Student: The target is an ANTAR domain-containing protein from Rhodococcus: MTIEAHRDTRATRHLSALDAAIQILITARGSSYSADQAFDELLDSSMRHQVDVGDLAEALADLADGMHPDADDHRRARDVATREWGALLPGDTG

The starting nanobody, numbered sequentially along its chain, is: QVKLQESGGGLVQPGGSLRLSCASSVPVSSLLYVGWYRQAPGKQRELVAGIQLNGYIRYADSVKGRFTISRDDAKNTVFLQMNSLTTEDTAVYYCNALFLDEDGLGRYWGQGTQVTVSS

Predicted starting complex, target first:
């Protein structure tokens, strides 16, 4: 997936987040896990929980960085990411 | 906005075949993902087959070896070839696509086509 990033739009954020989320899953699940499998995992989670895959990818990236925003925006995506991947990632450092 | 239209459903005997088509209002080569899903009465919608833009394909275990998904850029259509059908395959079949526009990644659904496998 290739992105032309000459603007900071929701589309560019979603593509960047998707790429980051894929790499996080590959890293966490080991060398036999492919980018294609990671994309399918994100899509399946998005489908099962009815959450935008771009928003979910952003939430996974935030979870991996230890970010816990207080705002209500995208709360469902953050809750889903925590349920799906919270145990897979290193613990919350606050 | 992406519009998807399924066709090819109908009534078929067990052991028969059907070929479903998903026509898209945008080039199918611009869709990051196209999937076929099905929903039987009283059941939740489930994945049948999906194809990613790079050509990677995934099938549900229940259809492996019997169903084939393909993308034809020239016809601007994604197909689902369904062979060796059983009554368990009876469902409404939906086409789903993931498309990137300036508002982000969007998911789009067709209206569905009925497949009924009965004697």
């Amino acid at each position: 997936m290739t992105i032309e990033a000459h603007r900071d739009t929701r589309a560019t954020r979603h593509l960047s987040a998707l790429d980051a989320a894929i790499q996080i899953l590959i890293t966490a699940r080991g060398s036999s896990y492919s980018a294609d499998q990671a994309f399918d995992e994100l899509l399946d989670s998005s489908m099962r929980h009815q959450v935008d895959v771009g928003d979910l990818a952003e939430a996974l990236a935030d979870l991996a960085d230890g970010m816990h925003p207080d705002a209500d925006d995208h709360r469902r995506a953050r809750d889903v990411a925590t349920r799906e991947w919270g145990a897979l990632l290193p613990g919350d450092t606050g | 906005q992406v519009k998807l239209q399924e066709s090819g459903g109908g009534l078929v005997q067990p052991g028969g075949s059907l070929r479903l088509s998903c026509a898209s209002s945008v080039p199918v080569s611009s869709l990051l993902y196209v999937g076929w899903y099905r929903q039987a009465p009283g059941k939740q919608r489930e994945l049948v087959a999906g194809i990613q833009l790079n050509g990677y394909i995934r099938y549900a275990d229940s259809v492996k070896g019997r169903f084939t998904i393909s993308r034809d850029d020239a016809k601007n259509t994604v197909f689902l070839q369904m062979n060796s059908l059983t009554t368990e395959d009876t469902a409404v079949y939906y086409c789903n696509a993931l498309f990137l526009d300036e508002d982000g990644l969007g998911r789009y659904w067709g209206q569905g086509t009925q497949v009924t496998v009965s004697s």

Tutor: Every structure and change in binding here is a computed prediction, unconfirmed by measurement.

Student: The first step combines binder swaps Q52L, E102W and D103F. Q52 hydrogen-bonds to the target's D40 and D36 backbone and lies against F39. E102 grazes target A11, and D103 makes a backbone hydrogen bond with target R10.

Tutor: This ranks far lower, with no reliable pose. Leucine cannot make glutamine's side-chain hydrogen bonds, which may matter, though the two new aromatics could also contribute.

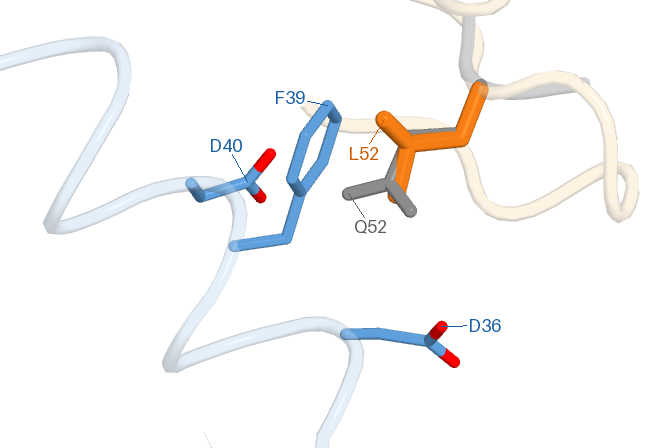
Q52L near target D36, F39 and D40, overlaid on the earlier pose, with the old side chain gray, the new one orange and target residues blue. In every panel, a dashed line is a polar contact in that particular model; the text follows the consensus of the predictions, so the two can differ.

Student: What about R58D, G104D and R107Y? R58 forms a salt bridge with target D44 and rests on D40. G104 brushes target R10, A11 and H14, while R107 hydrogen-bonds to target S46 and the L43 backbone and touches M47.

Tutor: They are expected to hurt badly, and the placement becomes uncertain. Aspartate at 58 would face two target carboxylates, so repulsion is one plausible cause.

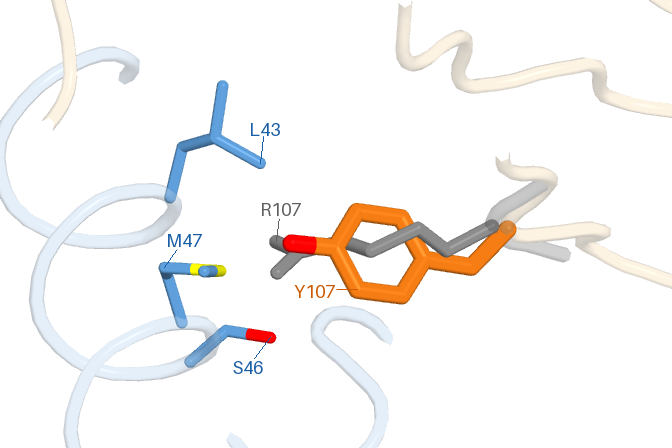
R107Y near target L43, S46 and M47, overlaid on the earlier pose.

Student: Suppose G104D goes with L100M, where the leucine contacts target A11 and L15?

Tutor: The pair scores far below the start, without a dependable pose. Glycine may suit a tight turn in CDR3, the third binding loop, but I can't separate that from losing leucine's branched shape.

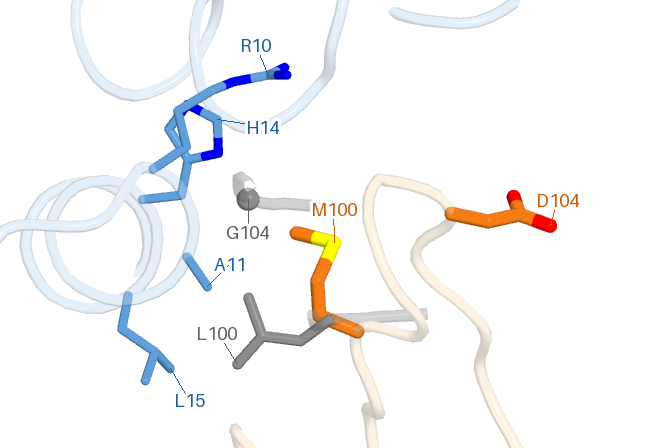
L100M and G104D near target R10, A11, H14 and L15.

Student: Next come D101I, D103S and L105F. D101 skims target A11, and D103 has its R10 bond. L105 sits against target H14 and V53, with a backbone hydrogen bond to H14.

Tutor: They are predicted to destabilize the complex greatly, leaving no trustworthy pose. Phenylalanine might be too bulky between H14 and V53, though no swap is isolated.

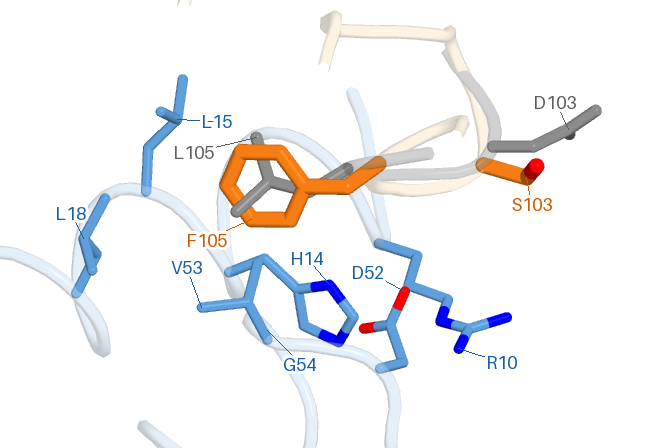
L105F and D103S near target R10, H14, L15 and V53.

Student: And L32P alone, in CDR1? That leucine only just reaches target F39.

Tutor: It ranks much lower, and the pose is uncertain. So faint a contact hardly explains that; proline may distort the backbone.

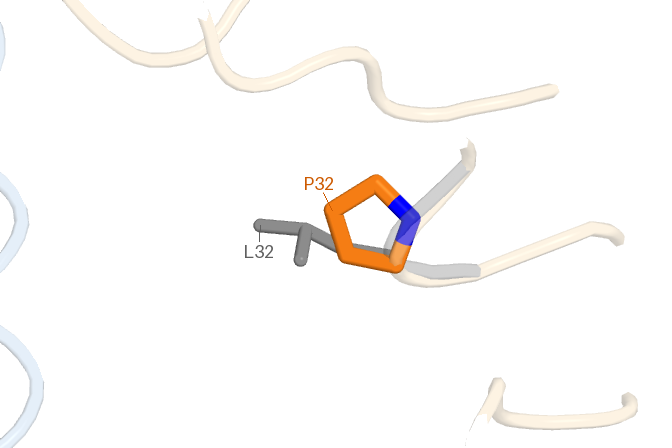
L32P overlaid on the earlier pose, with no target residue close enough to draw.

Student: In CDR2, N54 hydrogen-bonds to target D36. What does N54S do?

Tutor: It is predicted to improve binding, so this becomes the working design. Serine keeps the bond. Binder L32 now settles against target F39 as binder Y33 leaves it, and binder Y56 gains target D40. The shorter side chain may let the loops seat better.

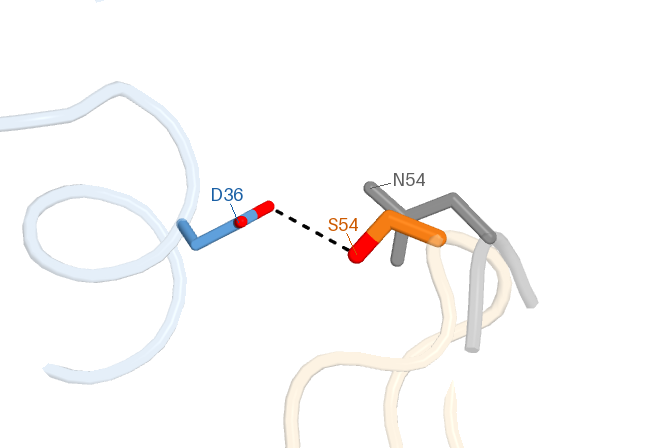
N54S beside target D36.

Student: From there, take L32W, Q52Y and D101F. L32 rests on target F39, Q52 touches target D36, F39 and D40, and D101 grazes target A11.

Tutor: The step scores far below the working design, with no convincing pose. Large rings might crowd F39, and tyrosine is unlikely to reproduce glutamine's hydrogen bonds.

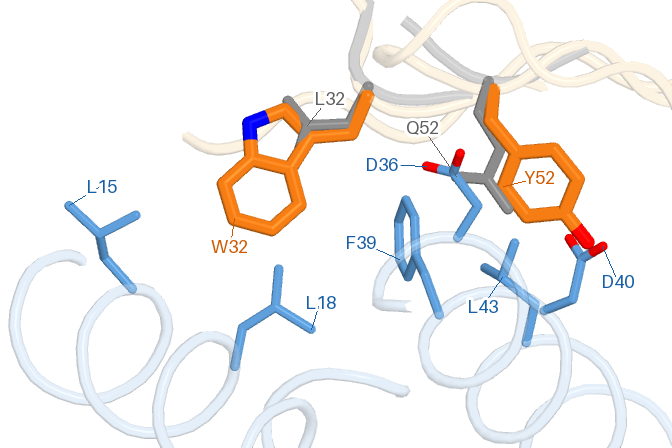
Q52Y and L32W near target L15, D36, F39 and D40, overlaid on the earlier pose.

Student: How about just L98F? L98 nestles against target F39 and V53.

Tutor: Binding is predicted to be severely impaired, and no reliable pose emerges. Both residues are hydrophobic, so shape is the likely issue: a rigid ring may not fit where leucine does.

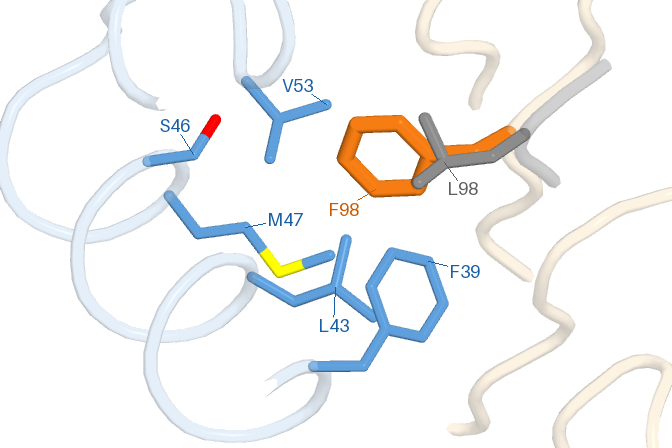
L98F near target F39, L43, M47 and V53.

Student: Y56 lies on target D36 and D40. What happens with Y56R?

Tutor: It ranks lower. Arginine keeps D36, loses D40 and forms no salt bridge, while target F39 trades binder L32 for Y33. Despite the acidic surroundings, a flat ring seems more useful here than positive charge.

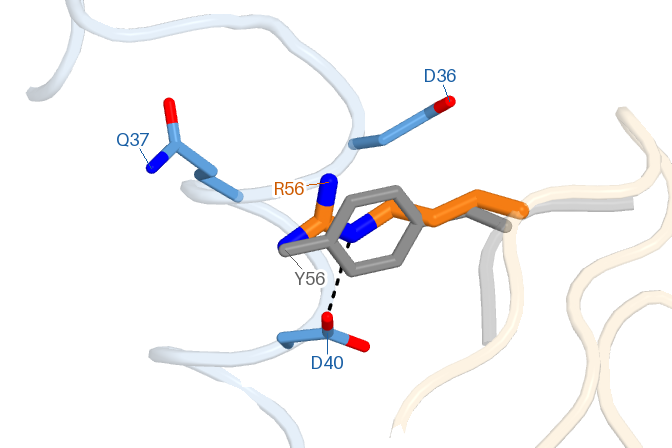
Y56R near target D36, Q37 and D40.

Student: Then R58K with L98Y? R58 now bridges target D40 and D44, and L98 contacts target F39 and V53.

Tutor: That is expected to hurt a great deal. Lysine retains both salt bridges, but tyrosine leaves F39 for target L43. Binder L32 also loses F39, L105 stops packing against target H14, and R107 loses target S46. Given L98F, I suspect the ring.

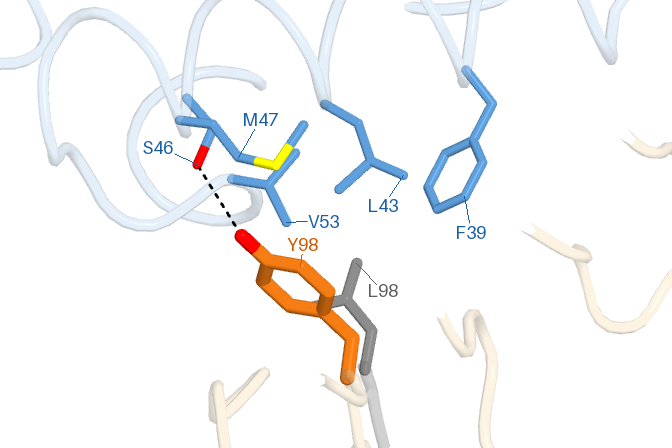
L98Y near target F39, L43, M47 and V53.

Student: Consider R58Y, L100V and D103E. The originals contact target D40 and D44, A11 and L15, and R10, respectively.

Tutor: The trio scores far lower, its placement unresolved. Tyrosine gives up the salt bridges, and valine may fall short of L15; either could contribute.

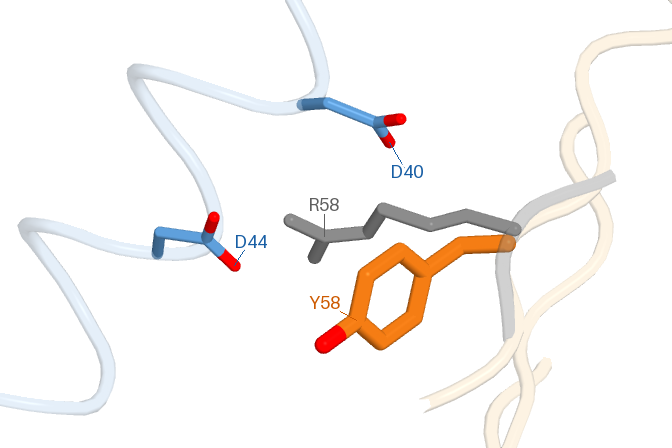
R58Y near target D40 and D44, overlaid on the earlier pose.

Student: What of Y56E and R58M, whose original residues cover target D36, D40 and D44?

Tutor: I'd expect strong destabilization, as the prediction ranks them far lower and finds no dependable pose. Adding negative charge while removing positive charge probably clashes with this acidic stretch.

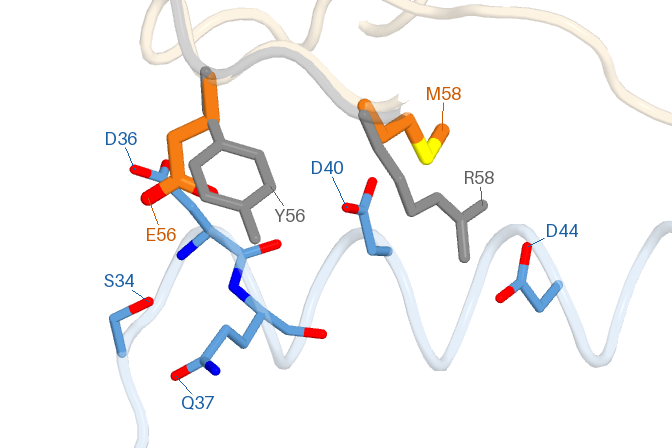
Y56E and R58M near target D36, Q37, D40 and D44, overlaid on the earlier pose.

Student: And R58L, L98F and L100Y? R58 pairs with the target acids, L98 meets target F39 and V53, and L100 meets target A11 and L15.

Tutor: They rank far below the working design, with no credible pose. L98F did that alone, so we learn little about the other two.

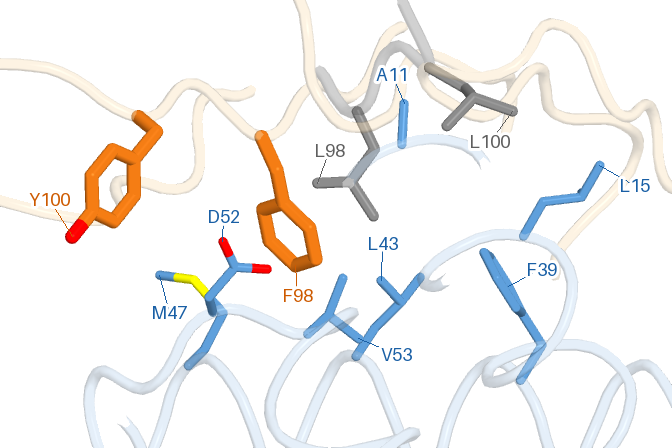
L98F and L100Y near target A11, L15, F39 and V53.

Student: Now D101E, D103S and G106Q. D101 brushes target A11, D103's backbone bonds to target R10, and G106 has no consistent contact.

Tutor: These are predicted to stabilize the complex, and all three join the working design. S103 keeps the R10 bond, E101 still brushes A11, and Q106 grazes R10. Binder E102 gains a backbone-to-backbone hydrogen bond with A11, suggesting a better-seated loop, though no single swap can be credited.

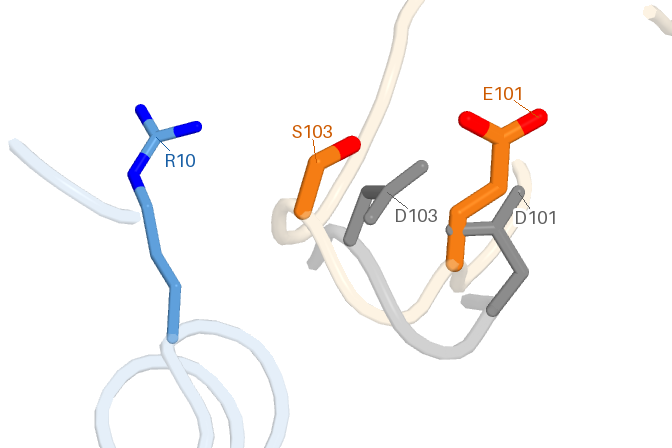
D103S and D101E with target R10.

Student: What about F99A and R107N? F99 makes no lasting target contact; R107 hydrogen-bonds to target S46 and lies against M47.

Tutor: The pair scores above the working design and is carried forward. A99 makes no steady contact either, and N107 loses the S46 bond and only skims M47. The contacts don't explain the gain.

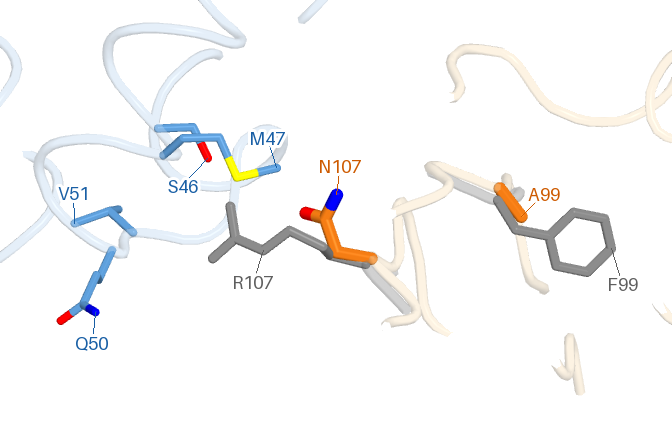
R107N and F99A near target S46, M47, Q50 and V51.

Student: Take Y33F, S54V and G104A. Y33 rests on target L43, S54 bonds to target D36, and G104 lightly touches target R10, A11 and H14.

Tutor: They are predicted to impair binding sharply, with the pose in doubt. Valine lacks serine's hydrogen-bonding hydroxyl, and even alanine might strain the loop at 104, but the causes are entangled.

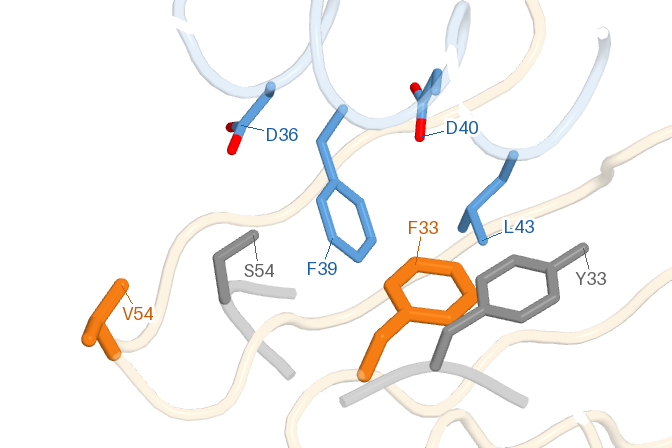
Y33F and S54V near target D36, F39, D40 and L43.

Student: How do Y56F and S103G fare? Y56 now spans target D36, Q37 and D40, and S103 holds target R10 through its backbone.

Tutor: They rank about level, so the working design stays. Both keep their contacts, suggesting that neither hydroxyl is needed.

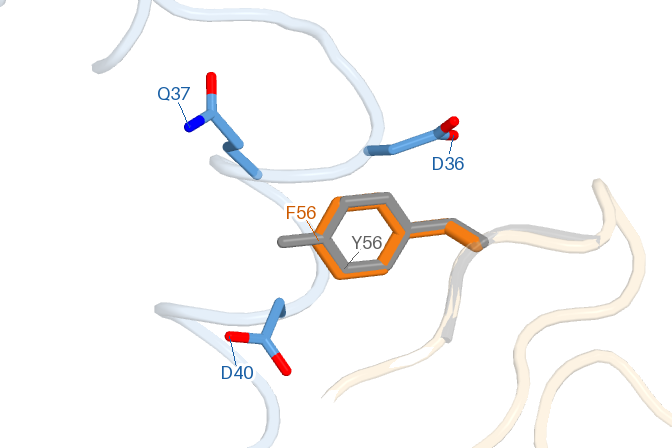
Y56F near target D36, Q37 and D40.

Student: And E101R with S103T, where E101 grazes target A11 and S103 bonds to target R10?

Tutor: Predicted binding is essentially unchanged, and neither is kept. Both contacts persist. Charge at 101 probably matters little because it sits at the interface's edge.

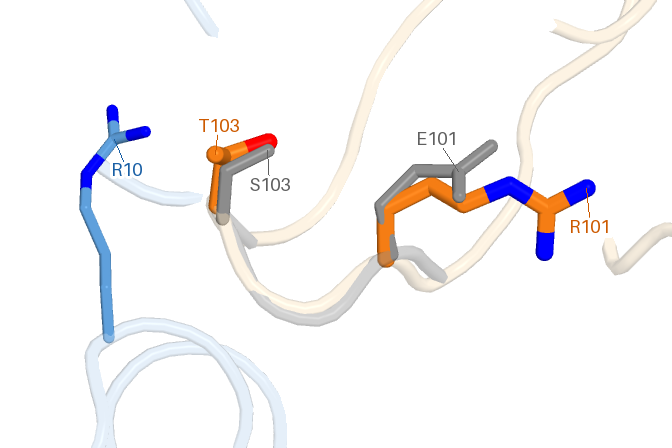
S103T and E101R with target R10.

Student: What about L32Y, Y56A and L105V? L32 contacts target F39, Y56 covers target D36, Q37 and D40, and L105 meets target H14 and V53.

Tutor: This scores far lower. V105 keeps those contacts, but A56 retains only D36, and Y32 merely brushes F39 and target L15, while binder Y33 regains F39. Thinner packing at 32 and 56 is a likely cause.

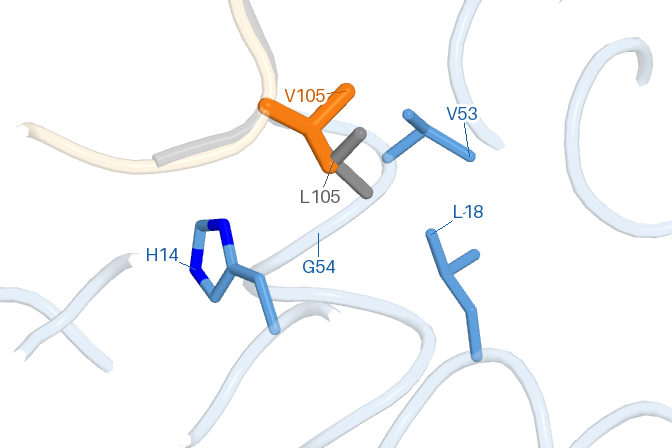
L105V near target H14, L18, V53 and G54.

Student: Which design comes out best overall?

Tutor: The one carrying N54S, F99A, D101E, D103S, G106Q and R107N. It ranks far higher than the start, with a confidently predicted interface: QVKLQESGGGLVQPGGSLRLSCASSVPVSSLLYVGWYRQAPGKQRELVAGIQLSGYIRYADSVKGRFTISRDDAKNTVFLQMNSLTTEDTAVYYCNALALEESGLQNYWGQGTQVTVSS

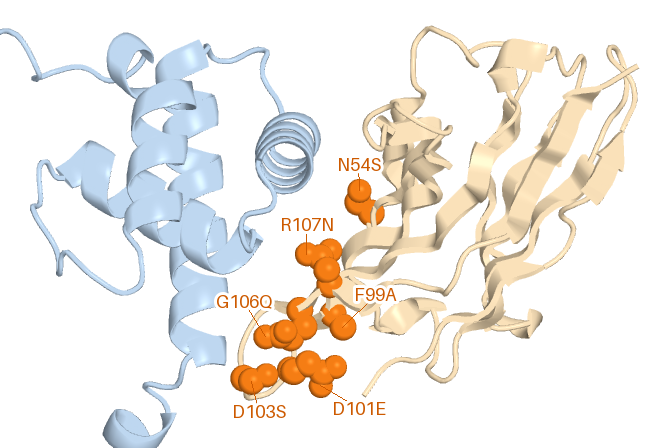
The final complex, with the target pale blue, the binder pale orange and side chains that differ from the start as orange spheres.

Student: So what does this target want from a binder?

Tutor: Along the target's acidic helix, the predictions favor binder Q52 and a small hydrogen-bond donor at 54 for D36, an aromatic ring at 56, and positive charge at 58 for D40 and D44.

For the hydrophobic surface, they favor binder leucines: 32 and 98 against target F39, 98 and 105 against V53, 105 against H14, and 100 against A11 and L15. Binder Y33 covers target L43, while framework Y37 and W109 cover M47. Position 103 binds through its backbone and accepts serine, threonine or glycine, and 101 tolerates either charge.

They argue most directly against a ring at 98, proline at 32 and arginine at 56. Acids at 56 or 58, and replacing Q52, L100 or G104, also look unfavorable, although that evidence comes only from combined swaps.